Interviewer: What is the target, and where is its site?

Designer: It is a BolA-like protein from a flowering plant. The site spans helices, strands and loops, and the binder is a nanobody. All structures and binding effects here are computed, not measured.

Interviewer: The target sequence is: MGVTKEQVESSLNSKLNPSHLEVTDISGGCGSSFAVEIVSEQFEGKKLLERHRMVNAALEEEMKEIHALSVKKAVTPEQWKKQQESNQSNPAA

The starting nanobody is: QVQLVESGGGLVQAGGSLRLSCAASGFTISFNAMYWYRQAPGKEREWVAAIASDGSLTEYADSVKGRFTISRDNAKNTVYLQMNSLKPEDTAVYYCYVLLKGEYWGQGTQVTVSA

This is the structural model for those sequences.
């Protein structure tokens, strides 16, 4: 029952070639619900909904076994770098 | 069971403002981008706005950019659409939407903008 975190990671790595990927089992370890944070150049020029659809398509087989999927973050490497800069620094430094 | 319930629609004069709310249940919006769509009579449903799960990115249709603001309050599991400088062409049923495993739509709230 369910899908492993590693299966989800493998499919996303293979299909979307992310530079950063974080997969969390949000079902308490049952493998039935996952949250995904993914950074990929393939999202360039894509709106948020299309990015989410790309993630769902990459996980088409896993979707047959899981109950829920949340795409917490789907950004380009440039957006990711910009977010990291905002989180890290006080501008006065 | 995922449910989205919109509220805040009504009749307003052109140039006026309305704030729509979308209360979500059966999932936490904190892990998902959320979306507003609208459908005018006799037209196809069209995308209006999107907001990332943490609010870090917002997106708007060109027809509403600068006038509408999407926001979220994850503690209340609610998404908002602030609509300013309303025009008669904004008249539509407004829908809240989320993509999880599948698509989920609210039942909609009517916005009518009179000249």
């Amino acid at each position: 029952m369910g899908v492993t975190k590693e299966q989800v990671e493998s499919s996303l790595n293979s299909k979307l070639n992310p530079s950063h990927l974080e997969v969390t089992d949000i079902s308490g370890g049952c493998g039935s619900s996952f949250a995904v944070e993914i950074v990929s150049e393939q999202f360039e020029g894509k709106k948020l909904l299309e990015r989410h659809r790309m993630v769902n398509a990459a996980l088409e087989e896993e979707m047959k076994e899981i109950h829920a999927l949340s795409v917490k973050k789907a950004v380009t490497p440039e957006q990711w770098k910009k977010q990291q800069e905002s989180n890290q620094s006080n501008p006065a430094a | 069971q995922v449910q989205l319930v919109e509220s805040g629609g009504g009749l307003v004069q052109a140039g006026g403002s309305l704030r729509l709310s979308c209360a979500a249940s059966g999932f936490t919006i904190s892990f998902n981008a959320m979306y507003w769509y609208r459908q005018a009579p006799g037209k196809e449903r069209e995308w209006v706005a999107a907001i990332a799960s943490d609010g870090s990115l917002t997106e708007y249709a060109d027809s509403v950019k600068g006038r509408f603001t999407i926001s979220r309050d994850n503690a209340k599991n609610t998404v908002y659409l602030q609509m300013n400088s309303l025009k008669p062409e904004d008249t539509a049923v407004y829908y809240c939407y989320v993509l999880l495993k599948g698509e989920y739509w609210g039942q909609g709230t009517q916005v009518t903008v009179s000249a």

Numbering runs sequentially along each chain, not by an antibody scheme. What do the binder substitutions Tyr35Asn, Asp54Leu and Leu99Tyr do?

Designer: Tyr35 touches target Leu49, Asp54 pairs with target Lys73, and Leu99 rests against target Leu49, His52 and Arg53. The mutant is predicted to bind far worse, with no reliable pose. Losing both a salt bridge and nonpolar packing may explain it.

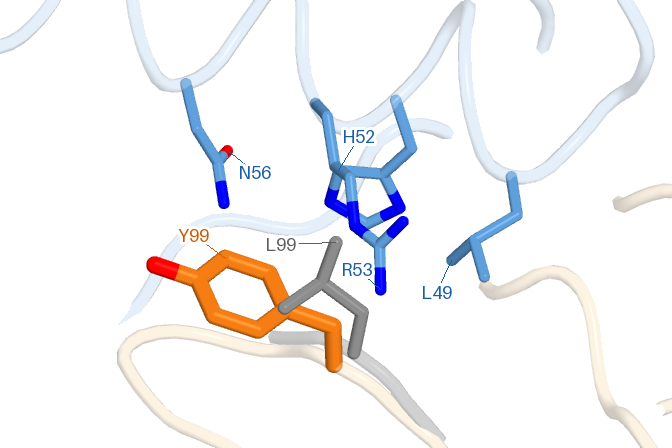
Leu99Tyr overlaid on the earlier pose, with the old side chain gray, the new one orange, and target Leu49, His52, Arg53 and Asn56 blue. Dashes in these pictures mark polar contacts in a single prediction; the text goes by what most predictions agree on, which may be fewer bonds.

Interviewer: What about Ser53Glu with Asp54Tyr?

Designer: Ser53 hydrogen-bonds to the target's Lys72 backbone, beside Asp54's salt bridge. Predicted affinity falls sharply, and the placement is uncertain. Larger side chains may not fit against this edge.

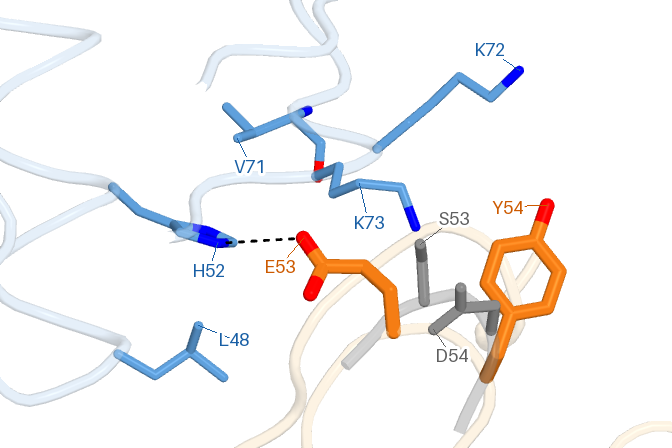
Ser53Glu and Asp54Tyr near target Lys72 and Lys73.

Interviewer: And Glu59Leu with Tyr97Phe?

Designer: Glu59 lies against target Lys47 and Leu48, bonding to the latter's backbone, while Tyr97 touches target Leu49. The pair is computed to be strongly unfavorable. No dependable pose emerges, perhaps because leucine's side chain cannot keep that hydrogen bond.

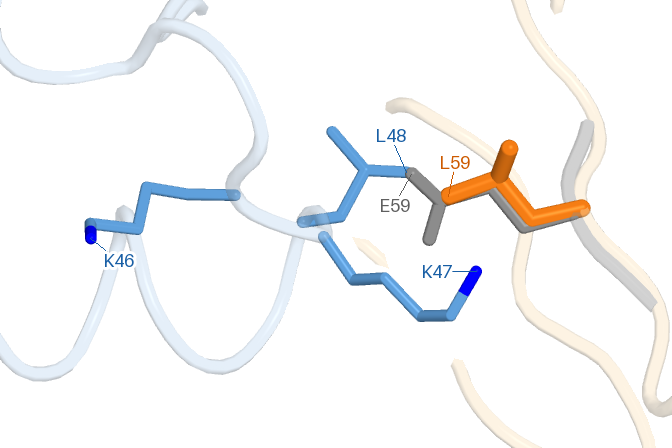
Glu59Leu overlaid on the earlier pose, beside target Lys47 and Leu48.

Interviewer: How do Ala52Ser, Leu57Glu and Leu100Met fare?

Designer: Ala52 and Leu57 touch target Leu48, and Leu100's backbone bonds to target Asn56. This mutant is predicted to bind better and becomes the parent sequence, the base for further substitutions. Ser52 and Met100 keep those contacts, while Glu57 forms a salt bridge with target Arg51 and a hydrogen bond with target Gln79. That may drive the gain, though it is not isolated. Binder Ala33 also meets Leu48, while binder Asn32 loses packing and Tyr35 a hydrogen bond.

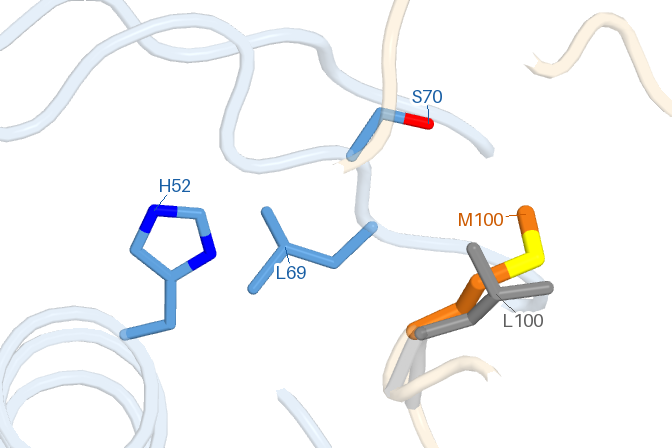
Leu100Met near target His52, Leu69 and Ser70.

Interviewer: What follows from Phe31Leu, Met100Leu and Glu103Asp?

Designer: The old residues contact target Lys72, Asn56 and Arg53, respectively. The combination is predicted to boost binding and becomes the parent sequence. All three interactions persist, so the contacts do not explain the gain.

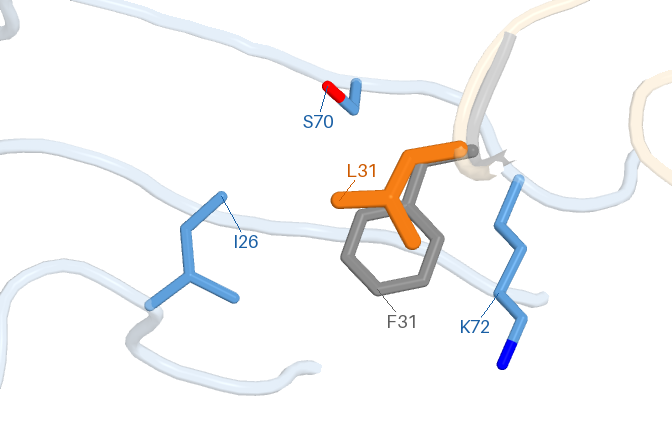
Phe31Leu near target Ile26, Ser70 and Lys72.

Interviewer: And Ile51Leu, Ser52Leu and Asp54Glu?

Designer: Ile51 grazes target Leu48, Ser52 sits against it, and Asp54 pairs with target Lys73. The mutant scores far below the parent sequence and cannot be placed reliably. Position 52 accommodates alanine and serine, so leucine may be too bulky.

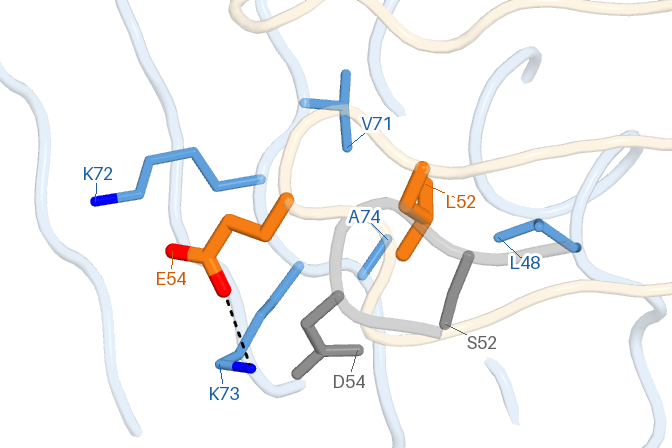
Ser52Leu and Asp54Glu near target Leu48 and Lys73.

Interviewer: What happens with Leu31Pro, Ser52Gly and Leu99Val?

Designer: Leu31 touches target Lys72, Ser52 target Leu48, and Leu99 target Leu49, His52, Arg53 and Asn56. Predicted affinity falls steeply, leaving no trustworthy pose. Proline and glycine could alter the loops' shapes, and valine has less reach than leucine.

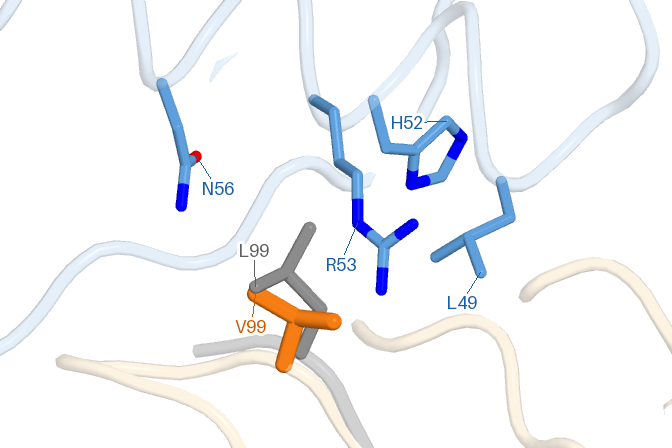
Leu99Val overlaid on the earlier pose, facing target Leu49, His52, Arg53 and Asn56.

Interviewer: How about Glu57Asp with Leu99Trp?

Designer: Glu57 reaches target Arg51 and Gln79, and Leu99 lies along the target helix. Together the substitutions are predicted to diminish binding greatly. The pose is unresolved, but aspartate may fall short of its partners and tryptophan may crowd the helix.

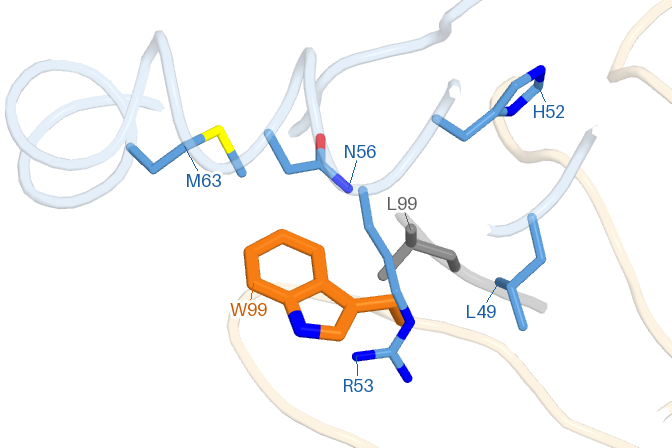
Leu99Trp near target His52, Arg53, Asn56 and Met63.

Interviewer: And Glu57Leu with Lys101Gln?

Designer: Glu57 has those same partners, while Lys101 bonds to the backbones of target Met63 and Ile66. The mutant scores below the parent sequence. Leu57 returns to target Leu48, and Gln101 only brushes its neighbors. The lost polar interactions probably outweigh the recovered packing.

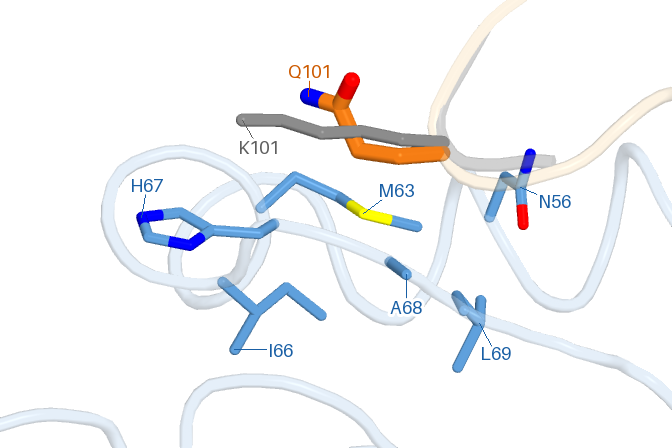
Lys101Gln near target Met63, Ile66 and His67.

Interviewer: What do Leu31Ile, Leu99Glu and Lys101Arg do?

Designer: Leu31 meets target Lys72, Leu99 the helix, and Lys101 target Met63 and Ile66. The set is computed to be highly unfavorable, with no credible pose. Burying glutamate's charge could be costly, and arginine may not reproduce lysine's bonding geometry.

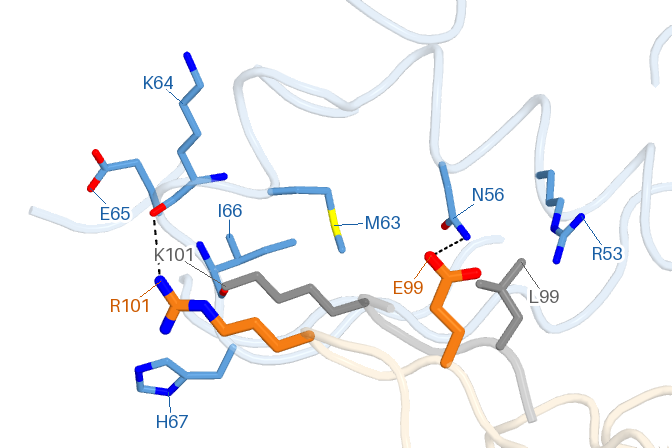
Lys101Arg and Leu99Glu near target Arg53, Asn56, Met63 and Ile66.

Interviewer: What about Tyr35Thr, Ile51Pro and Asp54Thr?

Designer: Tyr35 covers target Leu49, Ile51 skims target Leu48, and Asp54 pairs with target Lys73. This mutant is predicted to bind much worse, and its placement is unclear. Threonine supplies neither a ring nor a charge, and proline may distort the binder's backbone.

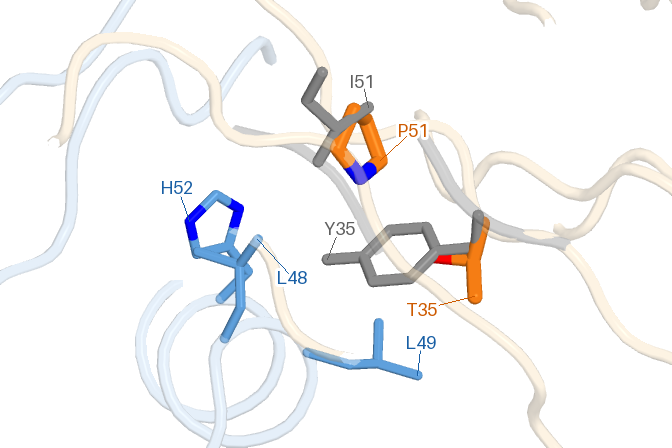
Tyr35Thr and Ile51Pro overlaid on the earlier pose, near target Leu48, Leu49 and His52.

Interviewer: And Asn32Phe, Ile51Arg and Leu99Phe?

Designer: Asn32 hydrogen-bonds to target Ser70, Ile51 hardly reaches target Leu48, and Leu99 spans four helix residues. Predicted affinity falls a long way. Phe32 lies against target Ala68 and Ser70, Arg51 stays marginal, and Phe99 keeps only target Arg53 and Asn56. Binder Leu31 and Ser53 lose their hold on target Lys72, suggesting the rings shift the fit.

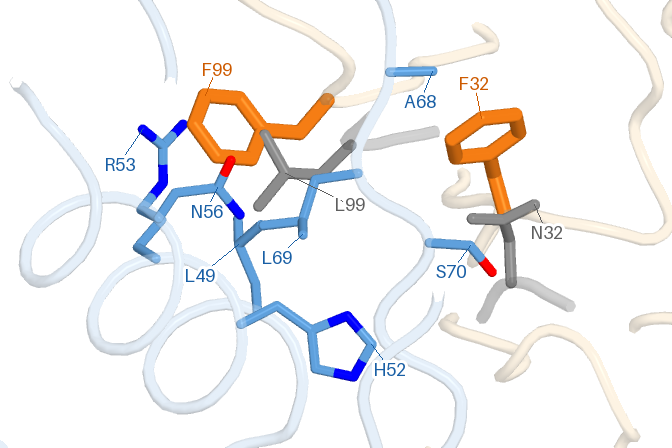
Leu99Phe and Asn32Phe near target Arg53, Asn56, Ala68 and Ser70.

Interviewer: How about Thr58Ile with Leu100Met?

Designer: Thr58 has no stable target contact, and Leu100's backbone bonds to target Asn56. The pair is computed to be favorable and joins the parent sequence. Ile58 also lacks a stable contact and Met100 keeps the bond, so the contacts leave the gain unexplained.

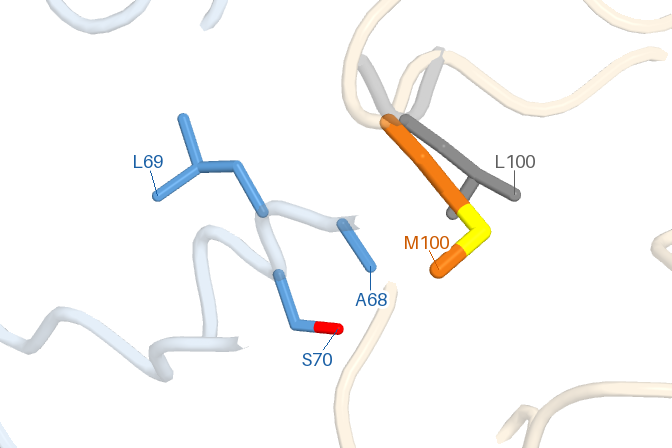
Leu100Met beside target Ala68, Leu69 and Ser70.

Interviewer: What happens with Ser56Tyr, Tyr97Asn and Leu99Phe?

Designer: Ser56 grazes target Gln83, while Tyr97 and Leu99 share target Leu49. The mutant scores far below the parent sequence. Tyr56 gains contacts with target Gln83 and Asn87, but neither Asn97 nor Phe99 holds Leu49, which likely matters more.

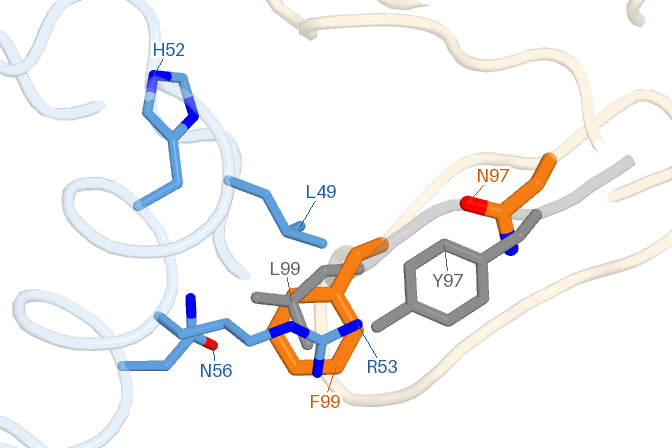
Leu99Phe and Tyr97Asn facing target Leu49, His52, Arg53 and Asn56.

Interviewer: And Ser53Pro, Glu59Leu and Leu99Arg?

Designer: Ser53 and Glu59 bond to the backbones of target Lys72 and Leu48, and Leu99 sits on the helix. These substitutions are predicted to diminish binding severely, without a convincing pose. Both hydrogen bonds are presumably lost, and arginine may repel target Arg53.

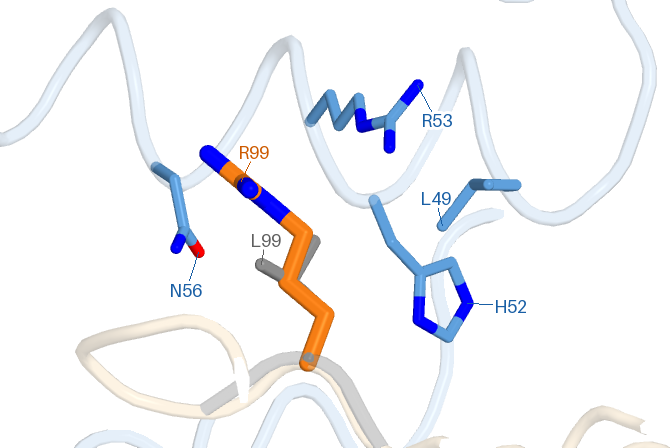
Leu99Arg overlaid on the earlier pose, near target Leu49, His52 and Arg53.

Interviewer: What do Asn32Gln, Ser56Arg and Tyr97Arg do?

Designer: Asn32 bonds to target Ser70, Ser56 skims target Gln83, and Tyr97 touches target Leu49. The mutant is predicted to bind far worse. Arg56 bonds to target Gln83 and Asn87, but Gln32 scarcely reaches Ser70, and Arg97 puts a positive charge near target Arg53. Repulsion and lost packing are plausible causes.

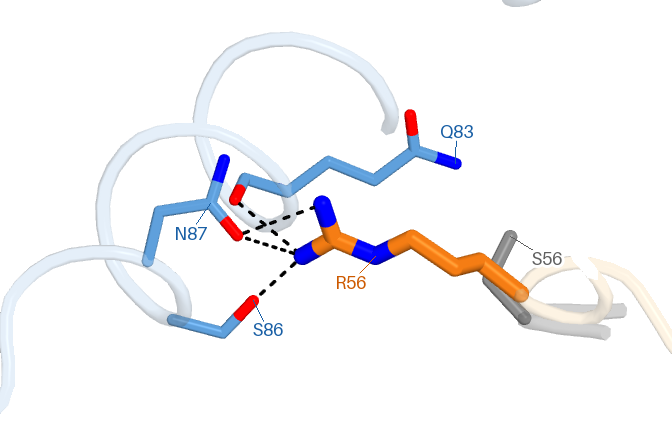
Ser56Arg near target Gln83, Ser86 and Asn87.

Interviewer: Which design is best overall?

Designer: The one carrying Phe31Leu, Ala52Ser, Leu57Glu, Thr58Ile, Leu100Met and Glu103Asp. It is predicted to bind far better than the start, with a confidently modelled interface.

Its sequence is: QVQLVESGGGLVQAGGSLRLSCAASGFTISLNAMYWYRQAPGKEREWVAAISSDGSEIEYADSVKGRFTISRDNAKNTVYLQMNSLKPEDTAVYYCYVLMKGDYWGQGTQVTVSA

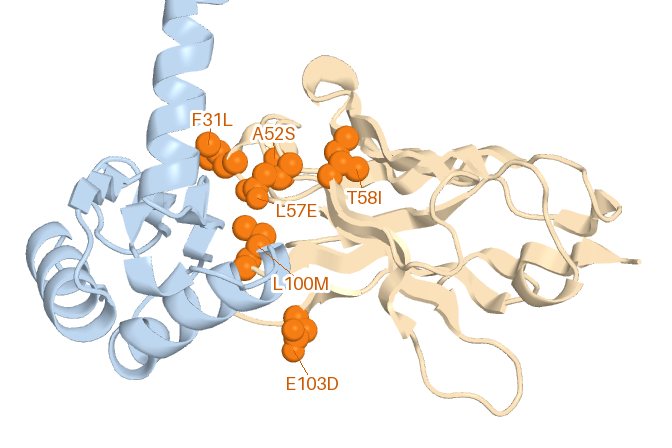
The final complex, with the target pale blue, the binder pale orange, and side chains that differ from the start as orange spheres.

Interviewer: What does this target want from a binder?

Designer: The predictions favor a nonpolar center with polar contacts around it. Binder Tyr35, Tyr97 and Leu99 cover target Leu49, while small residues at binder positions 33 and 52 fit against target Leu48. Acidic side chains at 54 and 57 complement target Lys73 and Arg51. Binder Ser53, Glu59 and Lys101 hydrogen-bond to the target's backbone, and Asn32 to target Ser70. Position 100 bonds through its own backbone and accepts leucine or methionine.

The predictions disfavor bulk at binder position 52, positive charge near target Arg53, and trading central packing for peripheral contacts. Every mutant replacing Leu99 scores far lower, though each carries other substitutions, so keeping that leucine is an inference from the pattern.